# Minibinder variants against a trafficking protein particle complex subunit

The target is a trafficking protein particle complex subunit from Heterotrichida.

Target sequence: MVYEFYIFNNVGNCLFYLNLRGTTPEKNPQDKQKLIFGMMHTMKSMCRKFSPQPISVSPFTSYVTDAYKLHILETSSGLNFVMFTHPDMMDQTHSLKWIYSTIYCTFVIRNPFYEPKKPITSVVFKQKLEEYLLTLAR

Starting binder: MSRRERRRRRLERRIEELRELKDEFKREKRLQSREFDDQIEDARGDRRERRELKDLKRFFEEVIDDLMEDVERALREIRRELRR

Backbone model:
């Protein structure tokens, strides 16, 4: 089951957030978003400094604990797609790539009214993404 | 300089590099964990938010601890090579 989904730009601004699990609005969603970006940035930096492997085989594309499984895709345009799921969920690299190449490109990039680097407010994008993420509950 | 001496110096430099990396990981872990603790304190009136933040902090700390254990394992391997 997918719990939460985020899109961050390369400087840490959250462009999109979706909570598929919570029923109560968060008091300080921007503070939590900054923590997630900071955590992600720190983990990626440390893995790069220790690992002799190329960045393309980074161990921080998927990581699991008893509470969550974290899936990360950094796009060539510098966006970070972040998905939190149930720990037992399979690797979601293909799903994240599909979300970027299909849903994001179709409903955000090709939307002539979208202002780059601004939060994504498209209702159609949200609906299509939520519909897709619910299919991943297997 | 002999082949054996070059090998020894290379391994000793790698030990120092890994020690410095582990210290850096400890510093970064402390700094990021403090940010989590600050946000957990700010969420004192919201039990659900506090639980979510604590889960995220635990997740972060487990990742960093795993990386530090990997560094310790590498140090043990290199020290073993020096004794040969």
């Amino acid at each position: 089951m997918v719990y939460e989904f985020y899109i961050f730009n390369n400087v840490g601004n959250c462009l999109f957030y979706l909570n598929l699990r919570g029923t109560t609005p968060e008091k300080n969603p921007q503070d939590k978003q900054k923590l997630i970006f900071g955590m992600m940035h720190t983990m990626k930096s440390m893995c790069r400094k220790f690992s002799p492997q190329p960045i393309s085989v980074s161990p921080f594309t998927s990581y699991v604990t008893d509470a969550y499984k974290l899936h990360i895709l950094e796009t060539s345009s510098g966006l970070n797609f972040v998905m939190f799921t149930h720990p037992d969920m399979m690797d979601q690299t293909h799903s994240l790539k599909w979300i970027y190449s299909t849903i994001y490109c179709t409903f955000v990039i090709r939307n002539p009214f979208y202002e780059p680097k601004k939060p994504i407010t498209s209702v159609v994008f949200k609906q299509k993404l939520e519909e897709y993420l619910l299919t991943l509950a297997r | 300089m002999s082949r054996r001496e070059r090998r020894r110096r290379r391994l000793e430099r790698r030990i120092e590099e890994l020690r410095e990396l582990k210290d850096e990981f400890k510093r970064e872990k402390r700094l990021q964990s403090r940010e989590f603790d600050d946000q957990i304190e700010d969420a004192r009136g919201d039990r659900r938010e506090r639980r979510e933040l604590k889960d995220l902090k635990r997740f972060f700390e487990e990742v960093i601890d795993d990386l530090m254990e990997d560094v310790e394992r590498a140090l043990r391997e290199i020290r073993r090579e020096l004794r040969r």

None of these binders has been made or assayed, and all structures and binding effects are predictions.

## Candidate 1

Predicted binding after Glu28Gln/Arg50Ser/Val71Ile is on par with that of the reference, initially the starting binder. Binder position 28 still lies against target Met46, and position 71 against target Phe50, while position 50 has no stable contact either way. These contacts apparently tolerate an amide for an acid and a slightly larger branched side chain. The reference is unchanged.

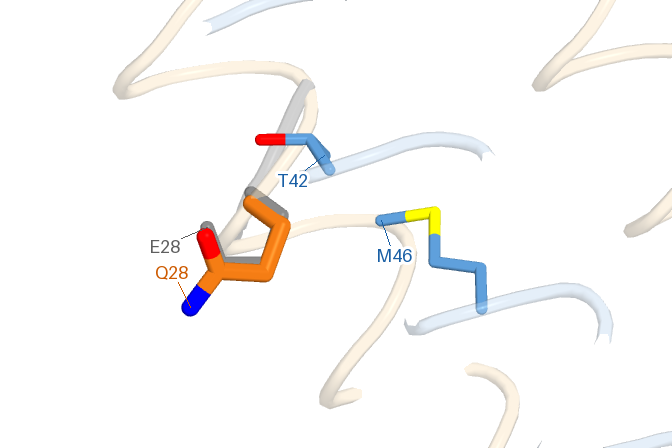
Glu28Gln beside target Thr42 and Met46, with the old side chain gray, the new one orange and target residues blue. Each close-up shows one of several predicted models, with close polar atoms joined by dashes; some don't hold up in repeat predictions, and the text doesn't count them.

## Candidate 2

The computed outcome of Phe36Ile/Phe60Ile/Glu62Leu is a loss of binding, and the reference stands. Ile36 keeps target Leu35 but loses Met39. Ile60 exchanges target Thr42 and Met43 for Leu35, retaining Met39, and Leu62 only grazes target Val64 and Thr65. The binder shifts position, suggesting that isoleucines cannot fill the space the aromatic rings occupied.

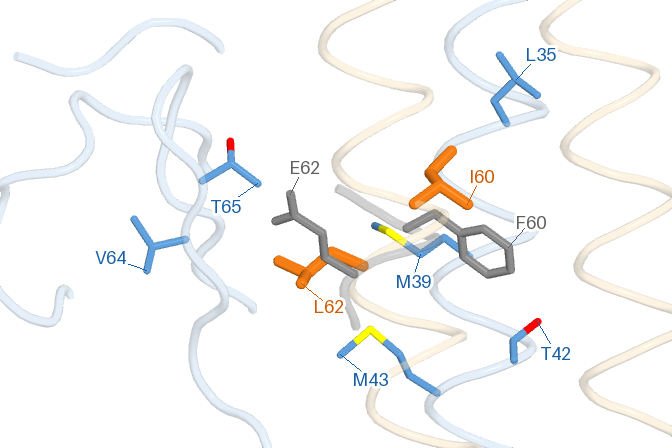
Phe60Ile and Glu62Leu with target Leu35, Met39, Thr42, Met43, Val64 and Thr65.

## Candidate 3

Against the reference, Leu21Met/Val71Lys is predicted to bind more weakly and is set aside. Met21 retains target Lys49 and Phe50, and Lys71 still meets Phe50, but binder Leu18 and Asp70 lose that ring. A charge may disturb this largely nonpolar cluster, and a new salt bridge from binder Arg58 to target Asp66 evidently does not compensate.

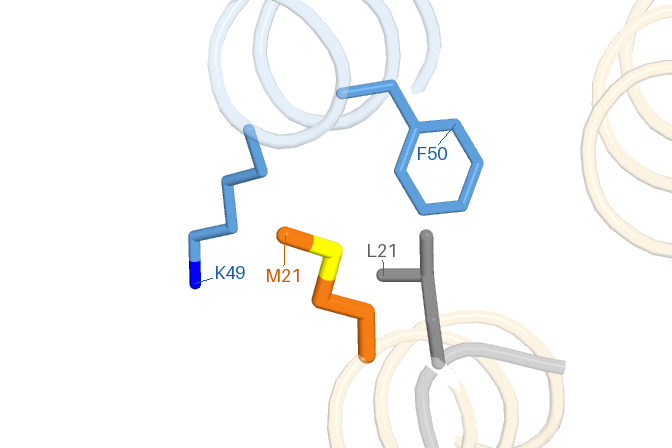
Leu21Met beside target Lys49 and Phe50.

## Candidate 4

Predicted binding after Glu35Val/Leu56Gln is far worse than that of the reference, which is kept. The candidate has no reliable docked arrangement, so its contacts are unknown. In the reference, binder Glu35 scarcely reaches target Leu35, whereas Leu56 nestles against target Ile36 and Phe84. A polar amide on that hydrophobic surface is the likelier cause.

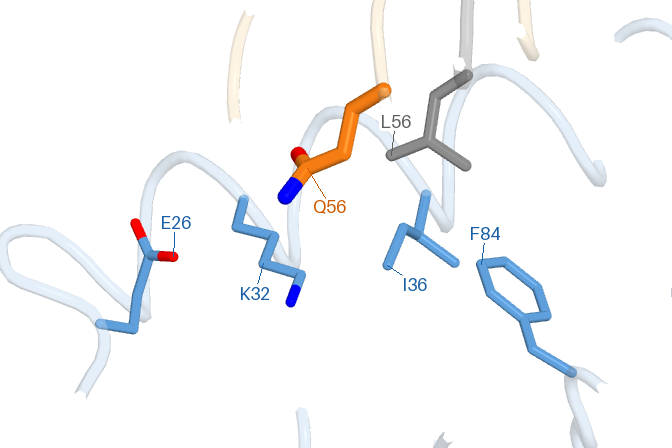
Leu56Gln with target Glu26, Lys32, Ile36 and Phe84.

## Candidate 5

The modelled outcome of Ile64Met/Asp66Glu is no real change in binding. Met64 keeps target Met43 and Met46 and adds Thr42, while Glu66 reaches target Tyr63 from a previously unengaged position. Longer side chains broaden the contact without evident benefit, and neither replacement is adopted.

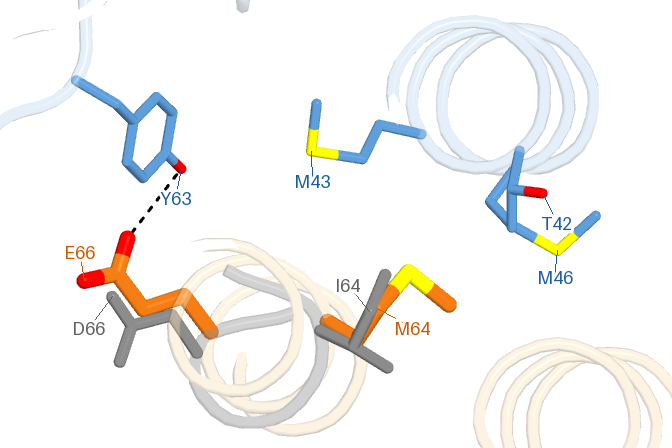
Ile64Met and Asp66Glu with target Thr42, Met43, Met46 and Tyr63.

## Candidate 6

Compared with the reference, Gln32Met/Gln39Ala is expected to bind more tightly and becomes the new reference. Met32 keeps target Gly38 and Met39 and adds Leu35. Ala39 gives up the glutamine's packing against target Asp31 and only brushes Leu35. A flexible, nonpolar methionine plausibly suits this greasy helix face better than an amide, although the two effects are not separated.

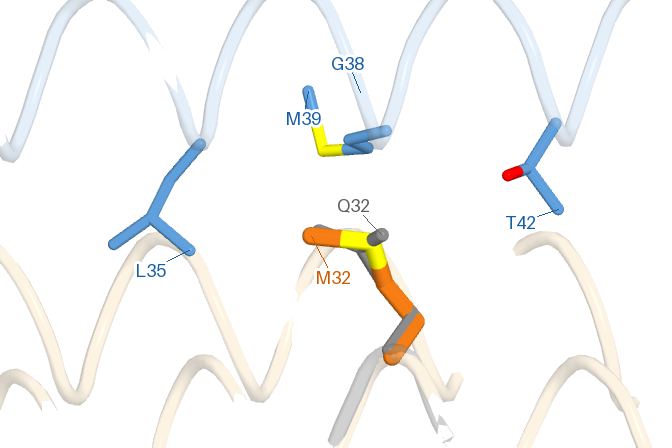
Gln32Met with target Leu35, Gly38, Met39 and Thr42.

## Candidate 7

Predicted binding after Phe25Tyr/Glu49Gln/Leu56Met is worse than that of the reference, which remains in place. Tyr25 adds a hydrogen bond to the backbone of target Met46, and position 49 stays marginal near target Asn28. Met56 keeps target Ile36 but exchanges Met39 and Phe84 for Lys32. The lost hydrophobic packing may outweigh the new bond.

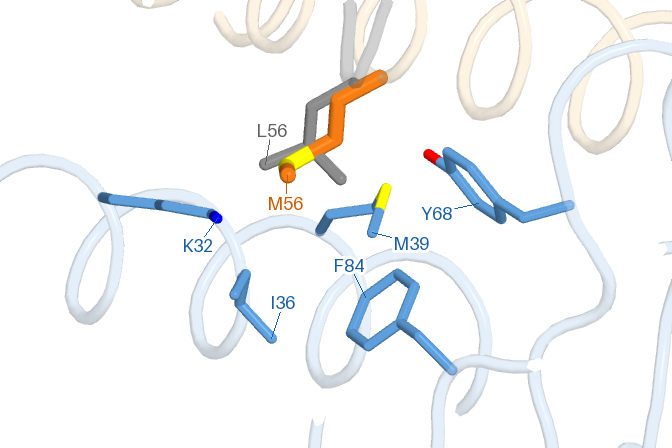
Leu56Met with target Lys32, Ile36, Met39, Tyr68 and Phe84.

## Candidate 8

The computed outcome of Glu24Tyr/Leu53Glu is essentially unchanged binding, so the reference is retained. Tyr24 forfeits the salt bridge to target Lys49 but still rests on it and hydrogen-bonds to target Ser45. Position 53 moves from target Lys32 to Leu35, bringing its new negative charge near target Asp31. Gains and losses may cancel.

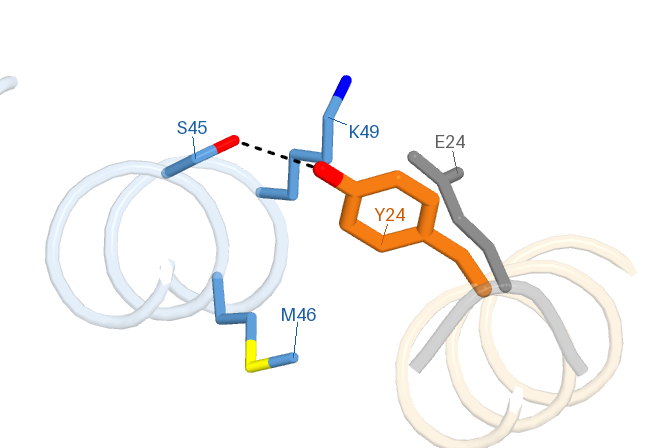
Glu24Tyr with target Ser45, Met46 and Lys49.

## Candidate 9

Relative to the reference, Asp42Arg/Glu49Met is predicted to bind more tightly, and both replacements are carried forward. Asp42 had no lasting contact, whereas Arg42 forms a salt bridge with target Asp31. Glu49 merely skimmed target Asn28, whereas Met49 lies against target Glu26 and Lys32. Charge pairing, added packing and the removal of acids near an acidic region could all contribute.

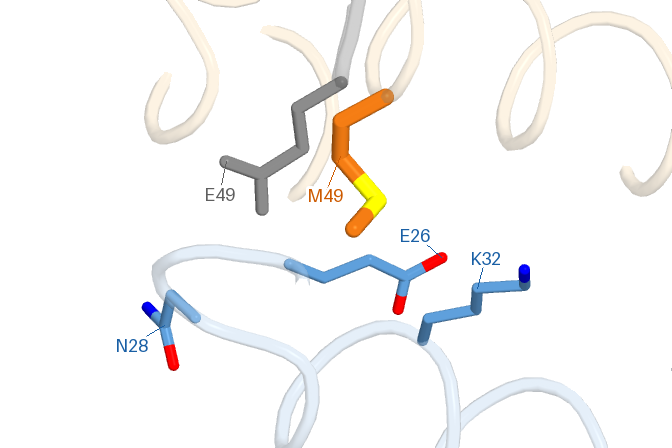
Glu49Met with target Glu26, Asn28 and Lys32.

## Candidate 10

Predicted binding after Glu35Lys/Arg48Glu/Asp55Arg is better than that of the reference, which this candidate succeeds. Position 35 remains at the fringe of target Leu35, and Glu48 loses the arginine's hydrogen bond to target Thr23. Arg55 packs against target Tyr68, where Asp55 made a backbone hydrogen bond. Arginine's long chain and flat cationic tip generally suit aromatic rings, but these contacts do not establish the source of the gain.

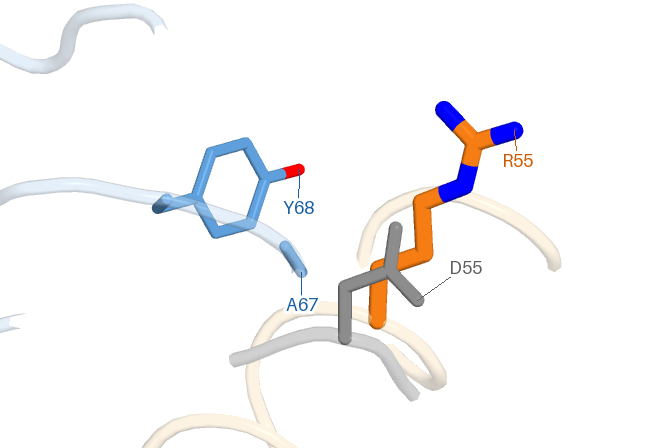
Asp55Arg beside target Ala67 and Tyr68.

## Candidate 11

The expected outcome of Arg42Glu/Ile64Ala/Asp70Asn is a loss of binding, and the candidate is dropped. Glu42 turns the salt bridge with target Asp31 into a meeting of like charges. Ala64 still touches target Met46, with less nonpolar surface to offer, and Asn70 preserves the contact with target Phe50. Repulsion and thinner packing are both plausible costs.

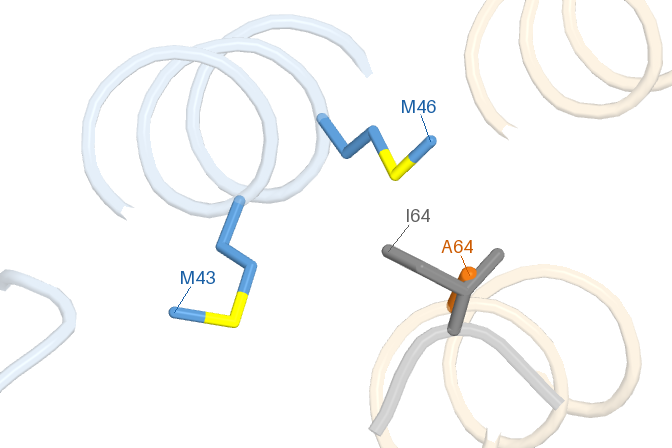
Ile64Ala beside target Met43 and Met46.

## Candidate 12

Against the reference, Arg42Met/Phe60Ser is predicted to bind far more weakly and is not kept. No dependable binding geometry emerges. Methionine cannot reproduce the salt bridge from binder Arg42 to target Asp31, and a small, polar serine cannot cover target Met39, Thr42 and Met43 as Phe60 does. Since earlier references dock without Arg42, the missing ring probably matters more.

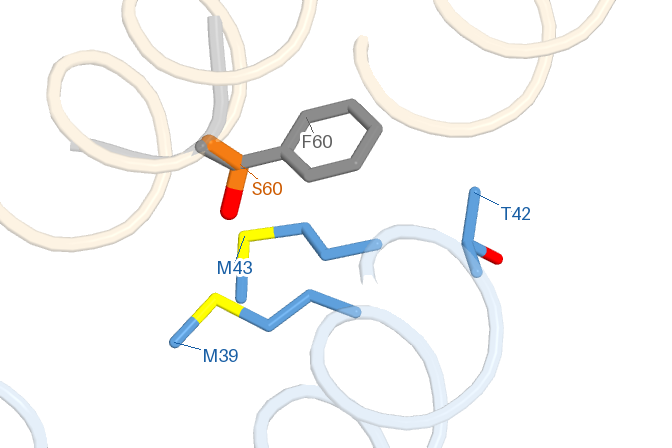
Phe60Ser, overlaid on the reference pose, with target Met39, Thr42 and Met43.

## Candidate 13

Predicted binding after Met32Gln/Glu52Leu falls below that of the reference, which stands. Gln32 keeps target Met39 but trades packing on Leu35 and Gly38 for a hydrogen bond to the Leu35 backbone. Leu52 relieves like-charge proximity to target Glu4 and Glu26, but loses the salt bridge to target Lys32 and makes only glancing contacts. The result fits a preference for methionine at binder position 32 without isolating it.

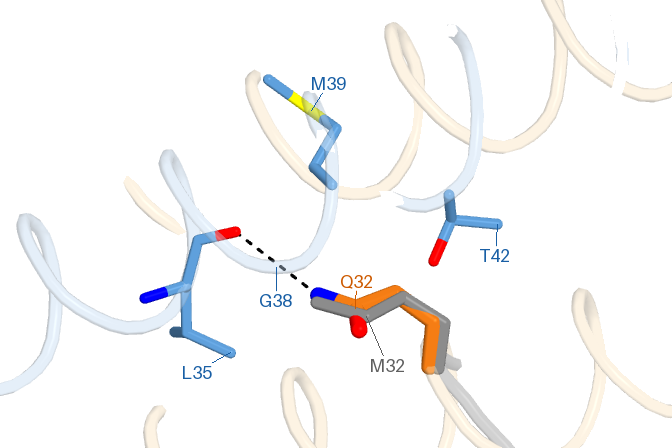
Met32Gln with target Leu35, Gly38, Met39 and Thr42.

## Candidate 14

The modelled outcome of Leu18Phe/Glu24Asp is no appreciable change in binding, leaving the reference as it is. Phe18 keeps target Phe50 and adds Gln53, while the shorter Asp24 loses both packing and the salt bridge with target Lys49. Together with candidate 8, this suggests that the bridge is dispensable or readily offset.

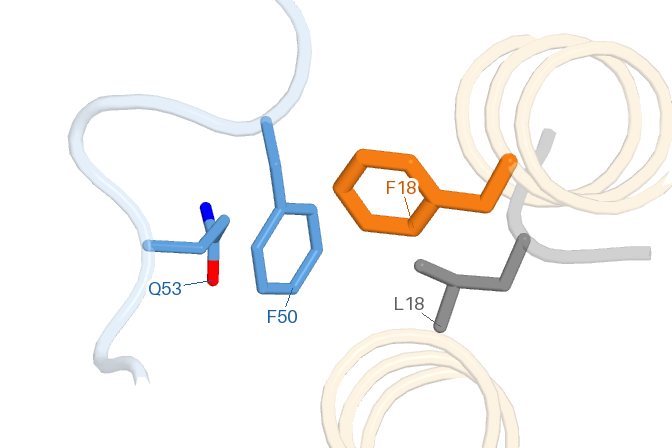
Leu18Phe beside target Phe50 and Gln53.

## Candidate 15

Compared with the reference, Phe25Leu/Leu53Phe/Phe59Tyr is expected to bind much more weakly and is discarded. Leu25 still meets target Met46, and Phe53 extends from target Lys32 to Asp31 and Leu35. Tyr59 keeps the phenylalanine's target neighbours: Met39, Met43, Tyr63, Thr65, Tyr68 and Leu70. Elsewhere, binder Leu18 loses target Phe50 and binder Met49 loses target Lys32. The contacts do not account for so large a drop, though burying a hydroxyl could be costly.

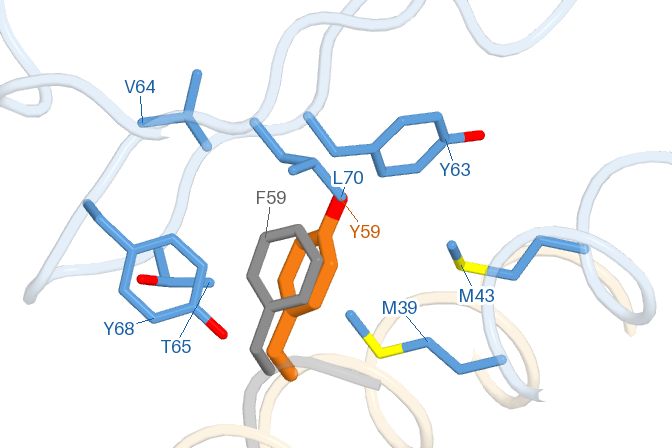
Phe59Tyr with target Met39, Met43, Tyr63, Thr65, Tyr68 and Leu70.

## Candidate 16

Predicted binding after Arg42Glu/Arg55Asp is worse than that of the reference, so both arginines stay. Glu42 no longer engages target Asp31, and binder Ala39 loses that residue too. Asp55 still touches target Tyr68, but with a short, anionic side chain. As in candidate 11, the loss is consistent with a useful salt bridge at position 42, though position 55 may share responsibility.

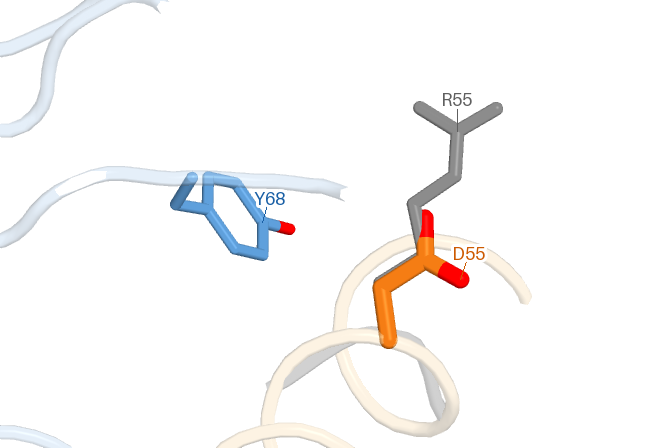
Arg55Asp beside target Tyr68.

## Candidate 17

The computed outcome of Met49Phe/Leu67Met is weaker binding, and the reference is kept. Phe49 adds target Asn28 to Glu26 and Lys32, and Met67 spreads from target Cys47 to Met43, Met46 and Tyr63. However, binder Met32 loses target Leu35 and binder Phe36 loses target Met39. The new side chains may gain their contacts by unsettling established packing.

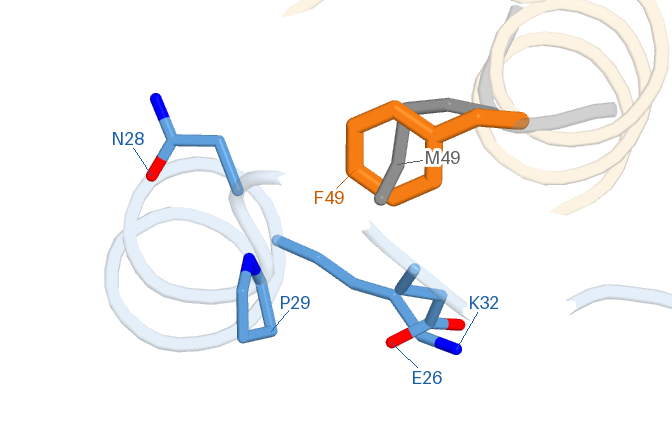
Met49Phe with target Glu26, Asn28, Pro29 and Lys32.

## Final design and target preferences

Candidate 10 is the best design overall, with a confidently modelled interface and much stronger predicted binding than the starting binder. It carries Gln32Met/Glu35Lys/Gln39Ala/Asp42Arg/Arg48Glu/Glu49Met/Asp55Arg.

Final binder: MSRRERRRRRLERRIEELRELKDEFKREKRLMSRKFDDAIERARGDREMRRELKRLKRFFEEVIDDLMEDVERALREIRRELRR

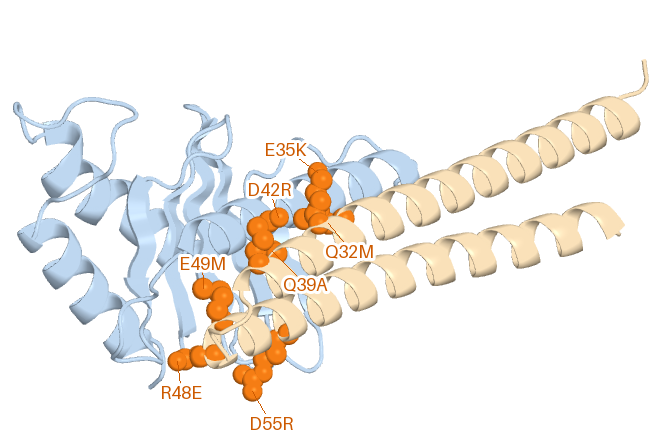
The final complex, with the target pale blue, the binder pale orange and side chains that differ from the start as orange spheres.

Because replacements are made in groups, individual roles remain inferences. The predictions favor a hydrophobic core on the binder's second helix: Leu56 against target Ile36 and Phe84, and Phe59 and Phe60 around target Met39 and Met43. From the first helix, Met32 and Phe36 cover target Leu35 and Met39. Binder Phe25 and a sizeable nonpolar residue at 64 meet target Met46, while Leu18, Leu21 and valine or isoleucine at 71 gather around target Phe50.

At the rim, the predictions favor binder Arg42 opposite target Asp31, Met49 along target Glu26 and Lys32, and Arg55 on target Tyr68, while positions 24 and 28 appear tolerant. They disfavor polar groups in the core, smaller side chains at 60, lysine at 71 and an acid at 42. Extra contacts alone do not ensure stronger predicted binding, particularly when existing hydrophobic packing is lost.